A binder at this site had to meet two kinds of chemistry at once: a helical surface of methionine, alanine, leucine and phenylalanine, and the charged, mostly acidic side chains beside them. The target was a Brevundimonas nucleotidyl transferase of the AbiEii/AbiGii toxin family.

Target sequence: MTALPRPLIQSLEMLAATAEALDLRNDWIVFGGAAMALSGVTDQPVPDIDILTSQETAEELIDAFGGQIITPPAPDRFRSRLLARIDGTPVPIEIMVGLEVKTDDGWAPVNFRTRVDRPVQDRHIPTPRTAEQAAMARRFGRPKDLQRAEALDKLTD

Starting minibinder, 63 residues: MTPRERRFERNLRRYKRKVLRPLQAAVVQDGMPLDDAMAINNVLVGEYRAYLEANGGLAPEDQ

Modelled complex:
Amino acid sequence: MTALPRPLIQSLEMLAATAEALDLRNDWIVFGGAAMALSGVTDQPVPDIDILTSQETAEELIDAFGGQIITPPAPDRFRSRLLARIDGTPVPIEIMVGLEVKTDDGWAPVNFRTRVDRPVQDRHIPTPRTAEQAAMARRFGRPKDLQRAEALDKLTD
Amino acid sequence: MTPRERRFERNLRRYKRKVLRPLQAAVVQDGMPLDDAMAINNVLVGEYRAYLEANGGLAPEDQ
Repeated sequence: MTALPRPLIQSLEMLAATAEALDLRNDWIVFGGAAMALSGVTDQPVPDIDILTSQETAEELIDAFGGQIITPPAPDRFRSRLLARIDGTPVPIEIMVGLEVKTDDGWAPVNFRTRVDRPVQDRHIPTPRTAEQAAMARRFGRPKDLQRAEALDKLTD
Repeated sequence: MTPRERRFERNLRRYKRKVLRPLQAAVVQDGMPLDDAMAINNVLVGEYRAYLEANGGLAPEDQ
């Protein structure tokens, strides 16, 4: 297994440690490039860590890390009820509440039905199962997402 | 939850967040090992929890 970059490991460890200290049960999950790297797609840069949370969990993480609620950009393919950014970690963390993706039938919620605890040093990071990540990447539908979905199809949990 | 239990939980969660922020800064800025930061956090939160238990869920500034 190819080792993840040290800044990504440290950032994920800090996130997991903070979530444990605040008892943030099951209402947060890492997705996107960081989750794909944790699942074995390690040949692409991971410039930030994307997480989905409840509103309450987002507020606790923002407060604990000194993060900032950001005005979301004008939506083209994605929108969210809340977007926040934590810059105090080596790799920034982006928190999304109420994320939606544009489909042929309009805006659809992004939710994950599965959860796998991925080891990072002595801690664990929840992500969706590899198959669900691939399915969601196909729903996102950007050329890079389709390439990611093909890479994920070659992996197993 | 009772009013006492709500006060206890609110004060405890507020304190947890207050303690974590400088410890996270020490990890990133000063190179403190993460496990050491979390050990310090556990001690401080434990002491504060005991204080709240002994004082009806009231923070020191409430008395």

The binder engaged the site with two helices. Each variant was made from, and ranked against, the best design so far, called the working design. All structures and binding effects were computed estimates that only experiments could confirm.

## Variant 1: p.Leu34Arg

Binder Leu34, in the second helix, rested against target Glu13, Met14 and Ala17. With p.Leu34Arg, predicted binding ended up far worse. No reliable pose emerged, possibly because a charged group suited this largely nonpolar patch poorly.

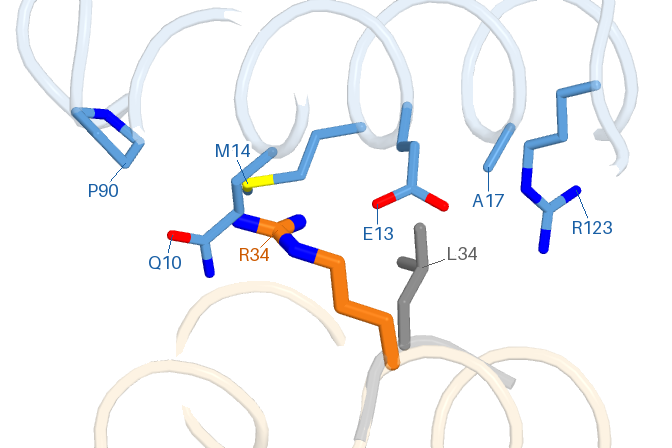
The p.Leu34Arg variant overlaid on the earlier pose, with the old side chain gray, the new one orange, and target residues including Glu13, Met14 and Ala17 blue. Only one of the repeated predictions is pictured each time, with dashes for its possible hydrogen bonds; the text counts only contacts that most of the models share.

## Variant 2: p.Leu34Glu

The replacement p.Leu34Glu put an acid where leucine had met the same patch. It was expected to weaken binding greatly. The binder could not be placed with confidence; lost nonpolar packing and repulsion from target Glu13 were plausible causes.

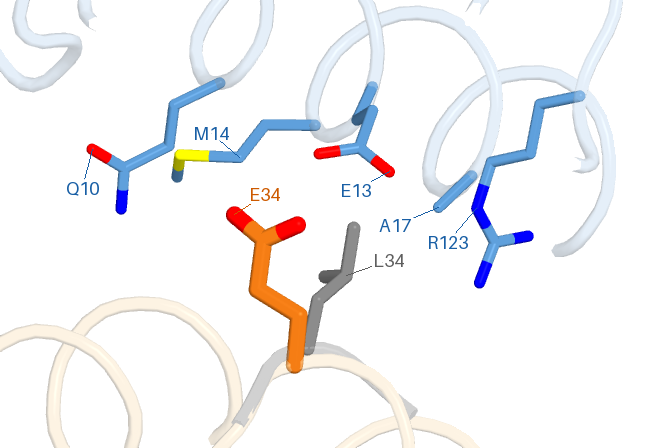
The p.Leu34Glu variant overlaid on the earlier pose, near target Glu13, Met14 and Ala17.

## Variant 3: Four replacements in the first helix

This variant combined p.Lys16His, p.Leu20Arg, p.Arg21His and p.Gln24Met. Binder Lys16 had grazed target Ala21 and Leu22, against which Leu20 packed; binder Arg21 had engaged target Asp63 and Gly66, and Gln24 target Met14, Thr18 and Phe65. The complex was predicted to form far less readily. Its geometry was uncertain, and although a charge replacing Leu20 was suspect, no single cause was isolated.

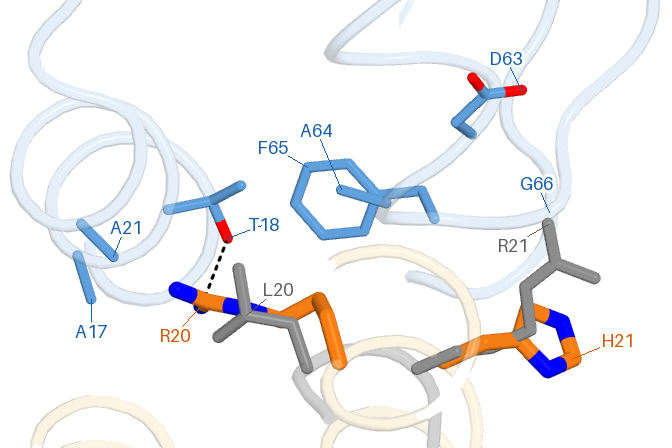
The replacements p.Leu20Arg and p.Arg21His, with target Ala21, Asp63 and Gly66.

## Variant 4: p.Arg13Asp

Binder Arg13 had hydrogen-bonded to the backbone of target Leu22 and formed a salt bridge with target Glu60. Of the working design and the p.Arg13Asp variant, neither was clearly the better predicted binder. Aspartate made no lasting contact, suggesting that the arginine's interactions added little net benefit.

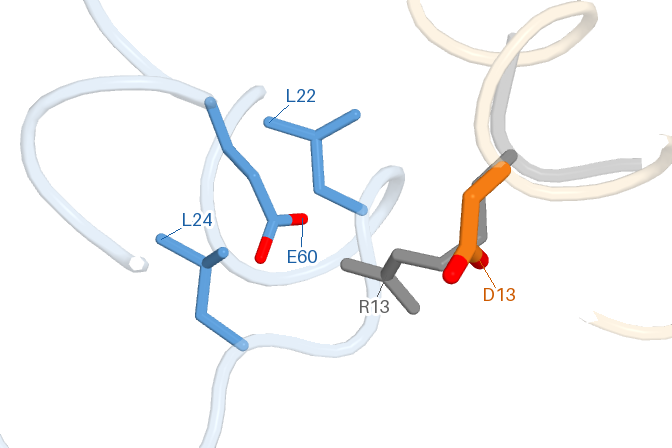
The replacement p.Arg13Asp, with target Leu22, Leu24 and Glu60.

## Variant 5: p.Leu34Tyr

The p.Leu34Tyr variant introduced an aromatic ring where leucine had touched target Glu13, Met14 and Ala17. It was modelled as a much weaker binder. No dependable pose was found; the rigid, bulkier ring may not have fitted.

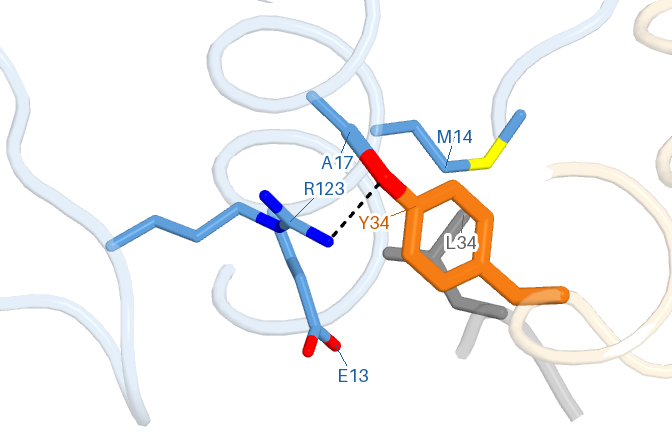
The replacement p.Leu34Tyr, with target Glu13, Met14 and Ala17.

## Variant 6: p.Leu34Ala

With p.Leu34Ala, the side chain covering that patch shrank to a methyl group. The binder ended up with far poorer computed binding. Its placement was unresolved, and the result suggested that this position needed reach as well as nonpolar character.

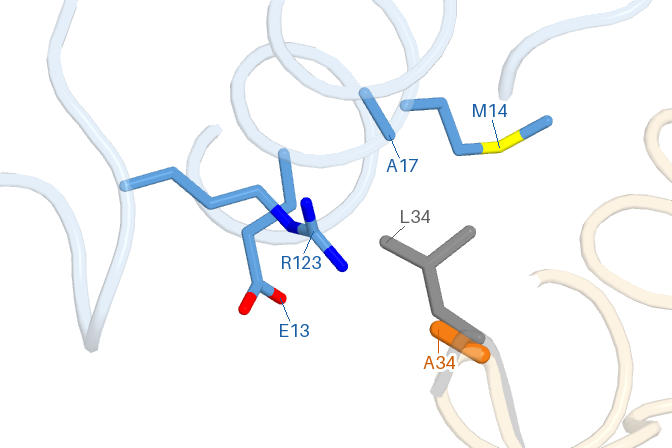
The p.Leu34Ala variant overlaid on the earlier pose, near target Glu13, Met14 and Ala17.

## Variant 7: Replacements in both helices

Here p.Arg17Leu, p.Arg21Thr, p.Val27Ala and p.Asp35Arg came together. Both binder arginines had formed salt bridges with target Asp63, Val27 had brushed target Gln10 and Met14, and Asp35 had paired with target Arg123. The set was expected to weaken binding severely. No trustworthy pose remained. Lost charge pairs and repulsion from target Arg123 could both have contributed.

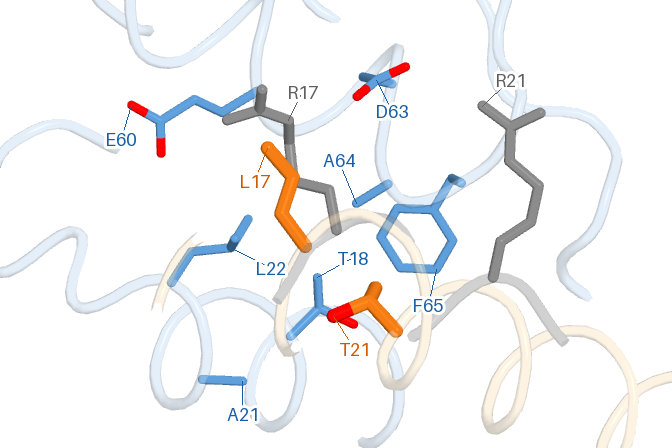
The replacements p.Arg17Leu and p.Arg21Thr, with target Glu60, Asp63 and Ala64.

## Variant 8: p.Leu20Met

Binder Leu20, in the first helix, lay against target Ala21 and Leu22. After p.Leu20Met, the complex was predicted to form less readily. Methionine reached target Thr18 and Ala64 instead, so the branched leucine probably fitted better than a longer, more flexible chain.

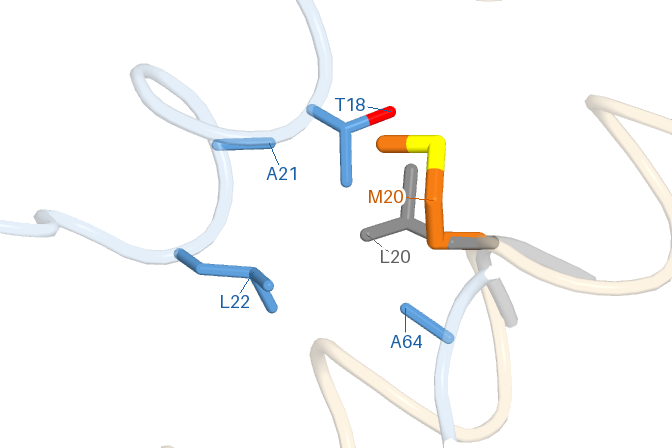
The replacement p.Leu20Met, with target Thr18, Ala21, Leu22 and Ala64.

## Variant 9: p.Leu34Lys

In p.Leu34Lys, lysine took the place of the leucine facing target Glu13, Met14 and Ala17. Of the two, the working design was by far the better predicted binder. The variant had no convincing pose; any attraction to target Glu13 apparently could not make up for leucine's packing.

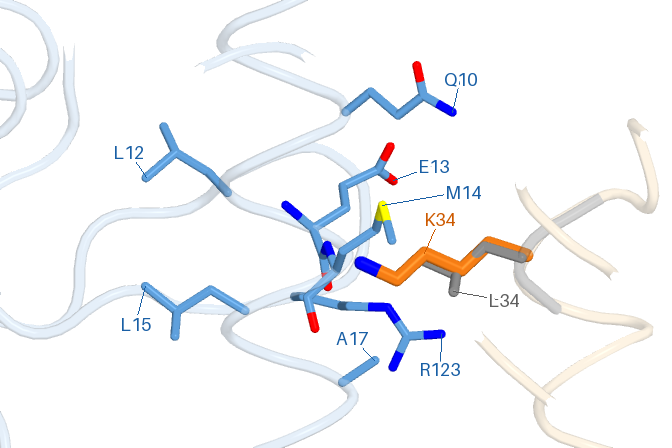
The p.Leu34Lys variant overlaid on the earlier pose, near target Glu13, Met14 and Ala17.

## Variant 10: p.Asp35Leu

The p.Asp35Leu variant removed the second helix's salt bridge with target Arg123. It was computed to be the weaker binder. Leucine only skimmed that arginine, which probably needed a polar partner.

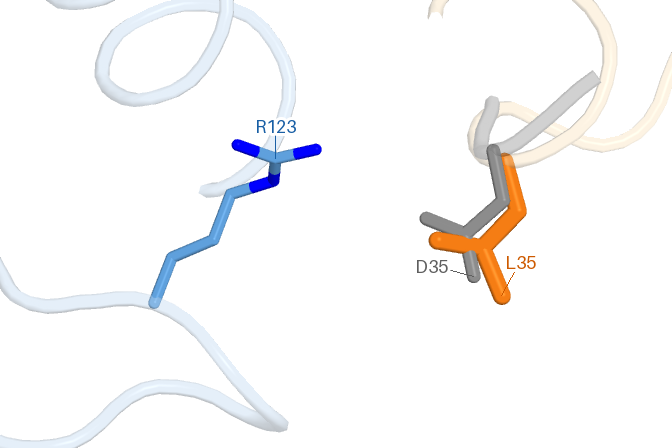
The replacement p.Asp35Leu beside target Arg123.

## Variant 11: p.Met38Gln

Binder Met38, in the second helix, covered target Ala17. With p.Met38Gln, modelled binding ended up much worse. No pose was well supported; an amide, despite its similar size, was presumably a poor neighbour for the alanine's methyl group.

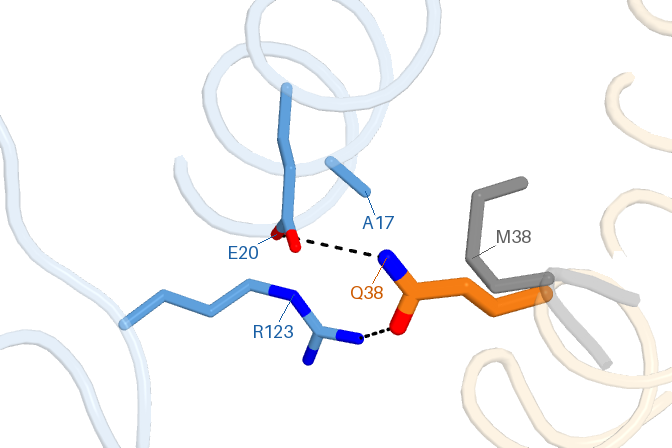
The replacement p.Met38Gln, with target Ala17, Glu20 and Arg123.

## Variant 12: p.Gln24Leu

Binder Gln24, in the first helix, lay against target Met14 and Phe65 and hydrogen-bonded to target Thr18. The replacement p.Gln24Leu was expected to improve binding greatly. Leucine gave up the hydrogen bond, kept both packing partners and added target Ala64. Burying hydrocarbon here probably cost less than stripping water from an amide. This variant became the working design.

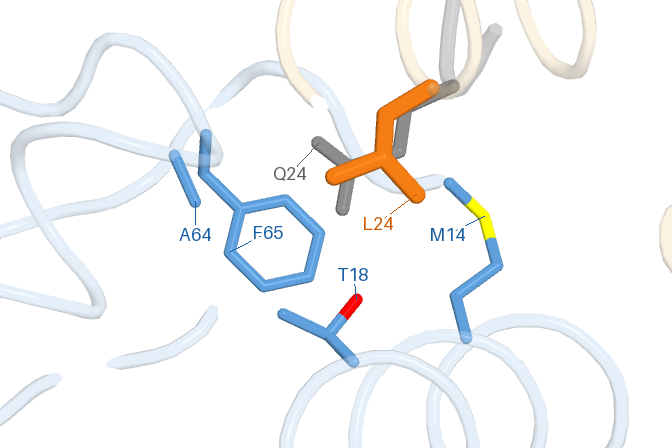
The replacement p.Gln24Leu, with target Met14, Thr18, Ala64 and Phe65.

## Variant 13: p.Arg17Ile

Binder Arg17 ran along target Glu60 and Asp63, forming a salt bridge with the latter. After p.Arg17Ile, the complex was predicted to form more readily, and the replacement was kept. Isoleucine still touched target Asp63, and binder Arg13 gained packing against target Glu60. However, binder Arg21 lost its salt bridge, and Leu20 its contact with target Ala64. A less flexible side chain may have helped, but the contacts did not clearly explain the gain.

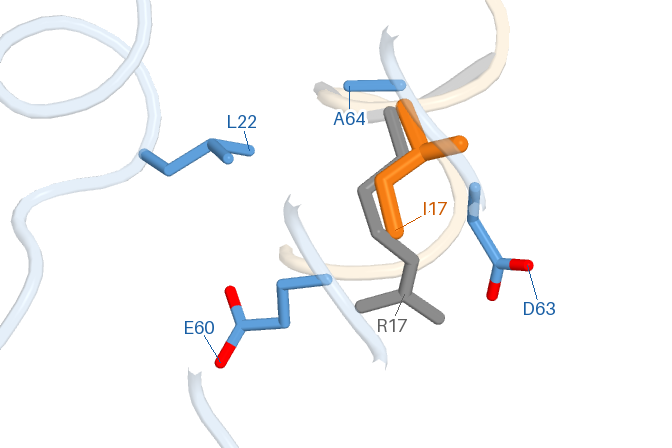
The replacement p.Arg17Ile, with target Leu22, Glu60, Asp63 and Ala64.

## Variant 14: Replacements along the chain

This variant joined p.Phe8Leu, p.Arg13Lys, p.Val45Ala and p.Asp62Glu. Of the old binder residues, only Arg13 had a steady partner, target Glu60. Between variant and working design, the better predicted binder was the variant, so all four replacements were carried forward.

Binder Lys13 kept the Glu60 salt bridge, packed against target Leu22 and hydrogen-bonded to its backbone. Binder Ile17 gained target Leu22 and Glu60, Lys16 traded contact with target Leu22 for a hydrogen bond to the backbone of target Ala21, and Leu20 lost touch with that alanine. The first helix may have settled more snugly, though no single replacement could be credited.

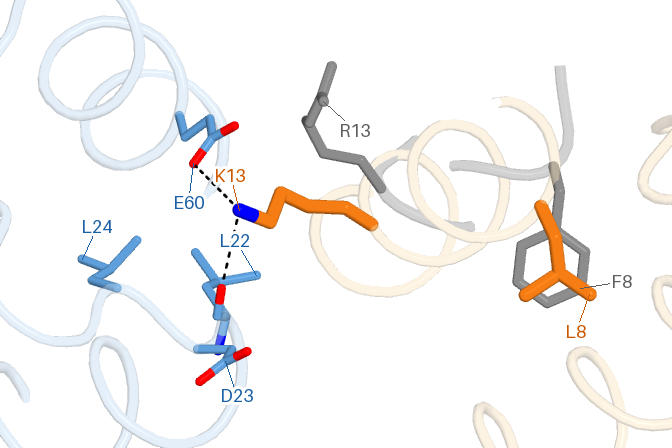
The replacements p.Arg13Lys and p.Phe8Leu, with target Leu22, Asp23 and Glu60.

## Variant 15: The middle of the first helix

The variant carried p.Lys16Leu, p.Ile17Val, p.Leu20Thr and p.Arg21His. Together, the old residues had contacted target Ala21, Leu22, Glu60, Asp63, Ala64 and Gly66. It was modelled as a far weaker binder. The pose changed and none of the new residues held a contact, suggesting that this stretch had collectively positioned the helix.

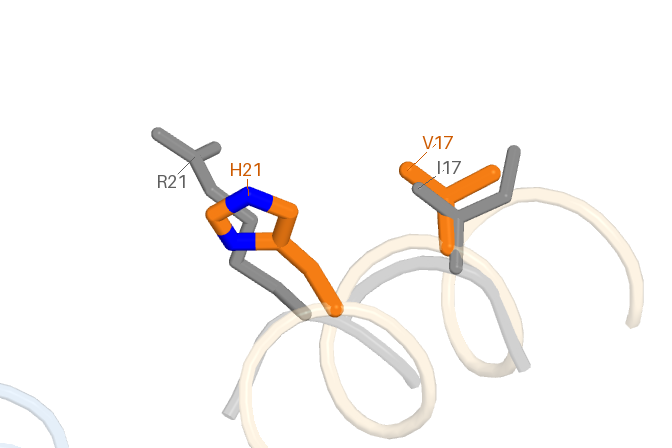
The replacements p.Ile17Val and p.Arg21His, with the old binder overlaid on the new pose and no target residue near enough to draw.

## Variant 16: p.Asp35Asn

Binder Asp35 still paired with target Arg123. With p.Asp35Asn, predicted binding ended up about as before, and aspartate stayed. Asparagine hydrogen-bonded to the arginine, so a neutral polar partner apparently sufficed where leucine had not.

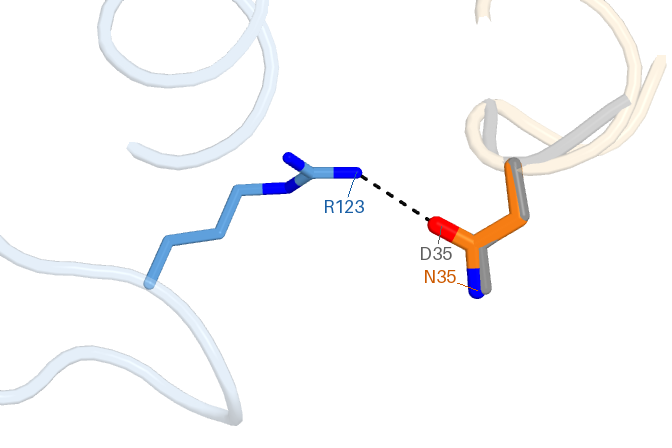
The replacement p.Asp35Asn beside target Arg123.

## Variant 17: p.Asn41Ala

Binder Asn41, in the second helix, made only glancing contact with target Ala21. The replacement p.Asn41Ala was expected to weaken binding sharply. No reliable pose was obtained, an effect that so light a contact did not explain.

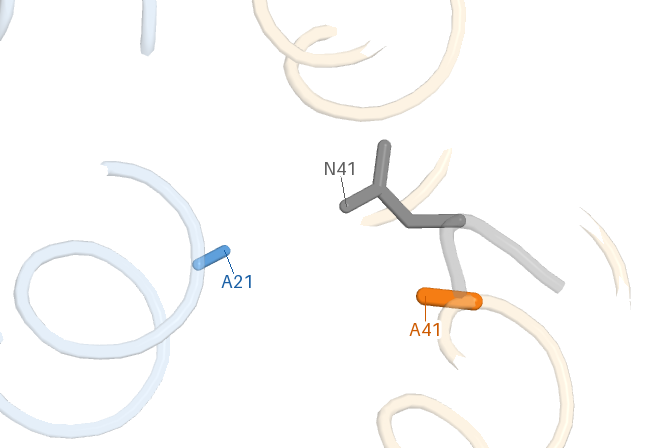
The replacement p.Asn41Ala beside target Ala21.

## Variant 18: Position 41 and three others

This variant combined p.Ala25Gln, p.Asn41His, p.Tyr48Gln and p.Glu61Asp. Binder Asn41 had brushed target Ala21, while the others had no lasting contact. The complex was predicted to form about as readily, and the working design was retained. Binder His41 likewise grazed that alanine, and Leu20 regained target Ala64. Histidine may have supplied bulk or polarity that Ala41 lacked, though the accompanying replacements left this uncertain.

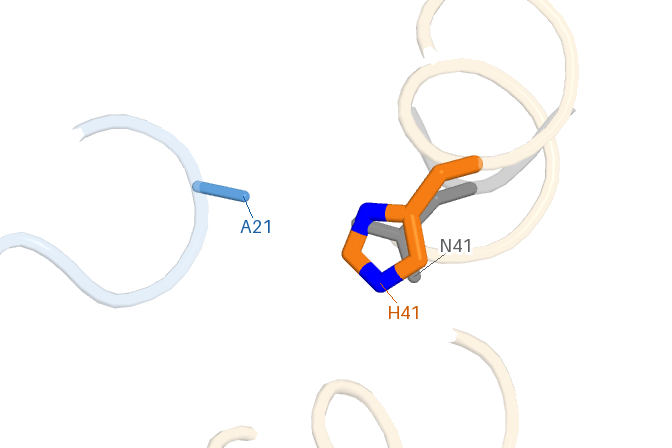
The replacement p.Asn41His beside target Ala21.

## What the predictions favored

Variant 14 ranked best overall, with a confidently modelled interface and far better predicted binding than the start. It carried p.Phe8Leu, p.Arg13Lys, p.Arg17Ile, p.Gln24Leu, p.Val45Ala and p.Asp62Glu.

Final sequence: MTPRERRLERNLKRYKIKVLRPLLAAVVQDGMPLDDAMAINNVLAGEYRAYLEANGGLAPEEQ

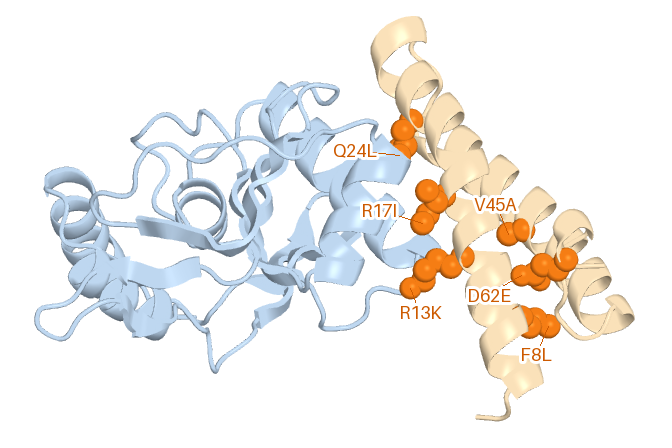
The whole final complex, with the target pale blue, the binder pale orange and side chains differing from the start as orange spheres.

The predictions favored a nonpolar core of well-matched shapes: binder Leu24 against target Met14, Ala64 and Phe65, Leu34 against target Glu13, Met14 and Ala17, Met38 over target Ala17, and Ile17 and Leu20 against target Leu22. Binder Val27 and Val28 also covered target Met14, but were not tested individually.

Around that core, they favored aspartate or asparagine at binder position 35, facing target Arg123. Binder Lys13, Lys16 and Arg21 offered hydrogen bonds to the target backbone, although the salt bridges from positions 13 and 17 appeared dispensable. The predictions argued against charged, aromatic or very small residues at binder position 34, glutamine at 24 or 38, methionine at 20, leucine at 35, alanine at 41, and wholesale replacement of the first helix's central contacts.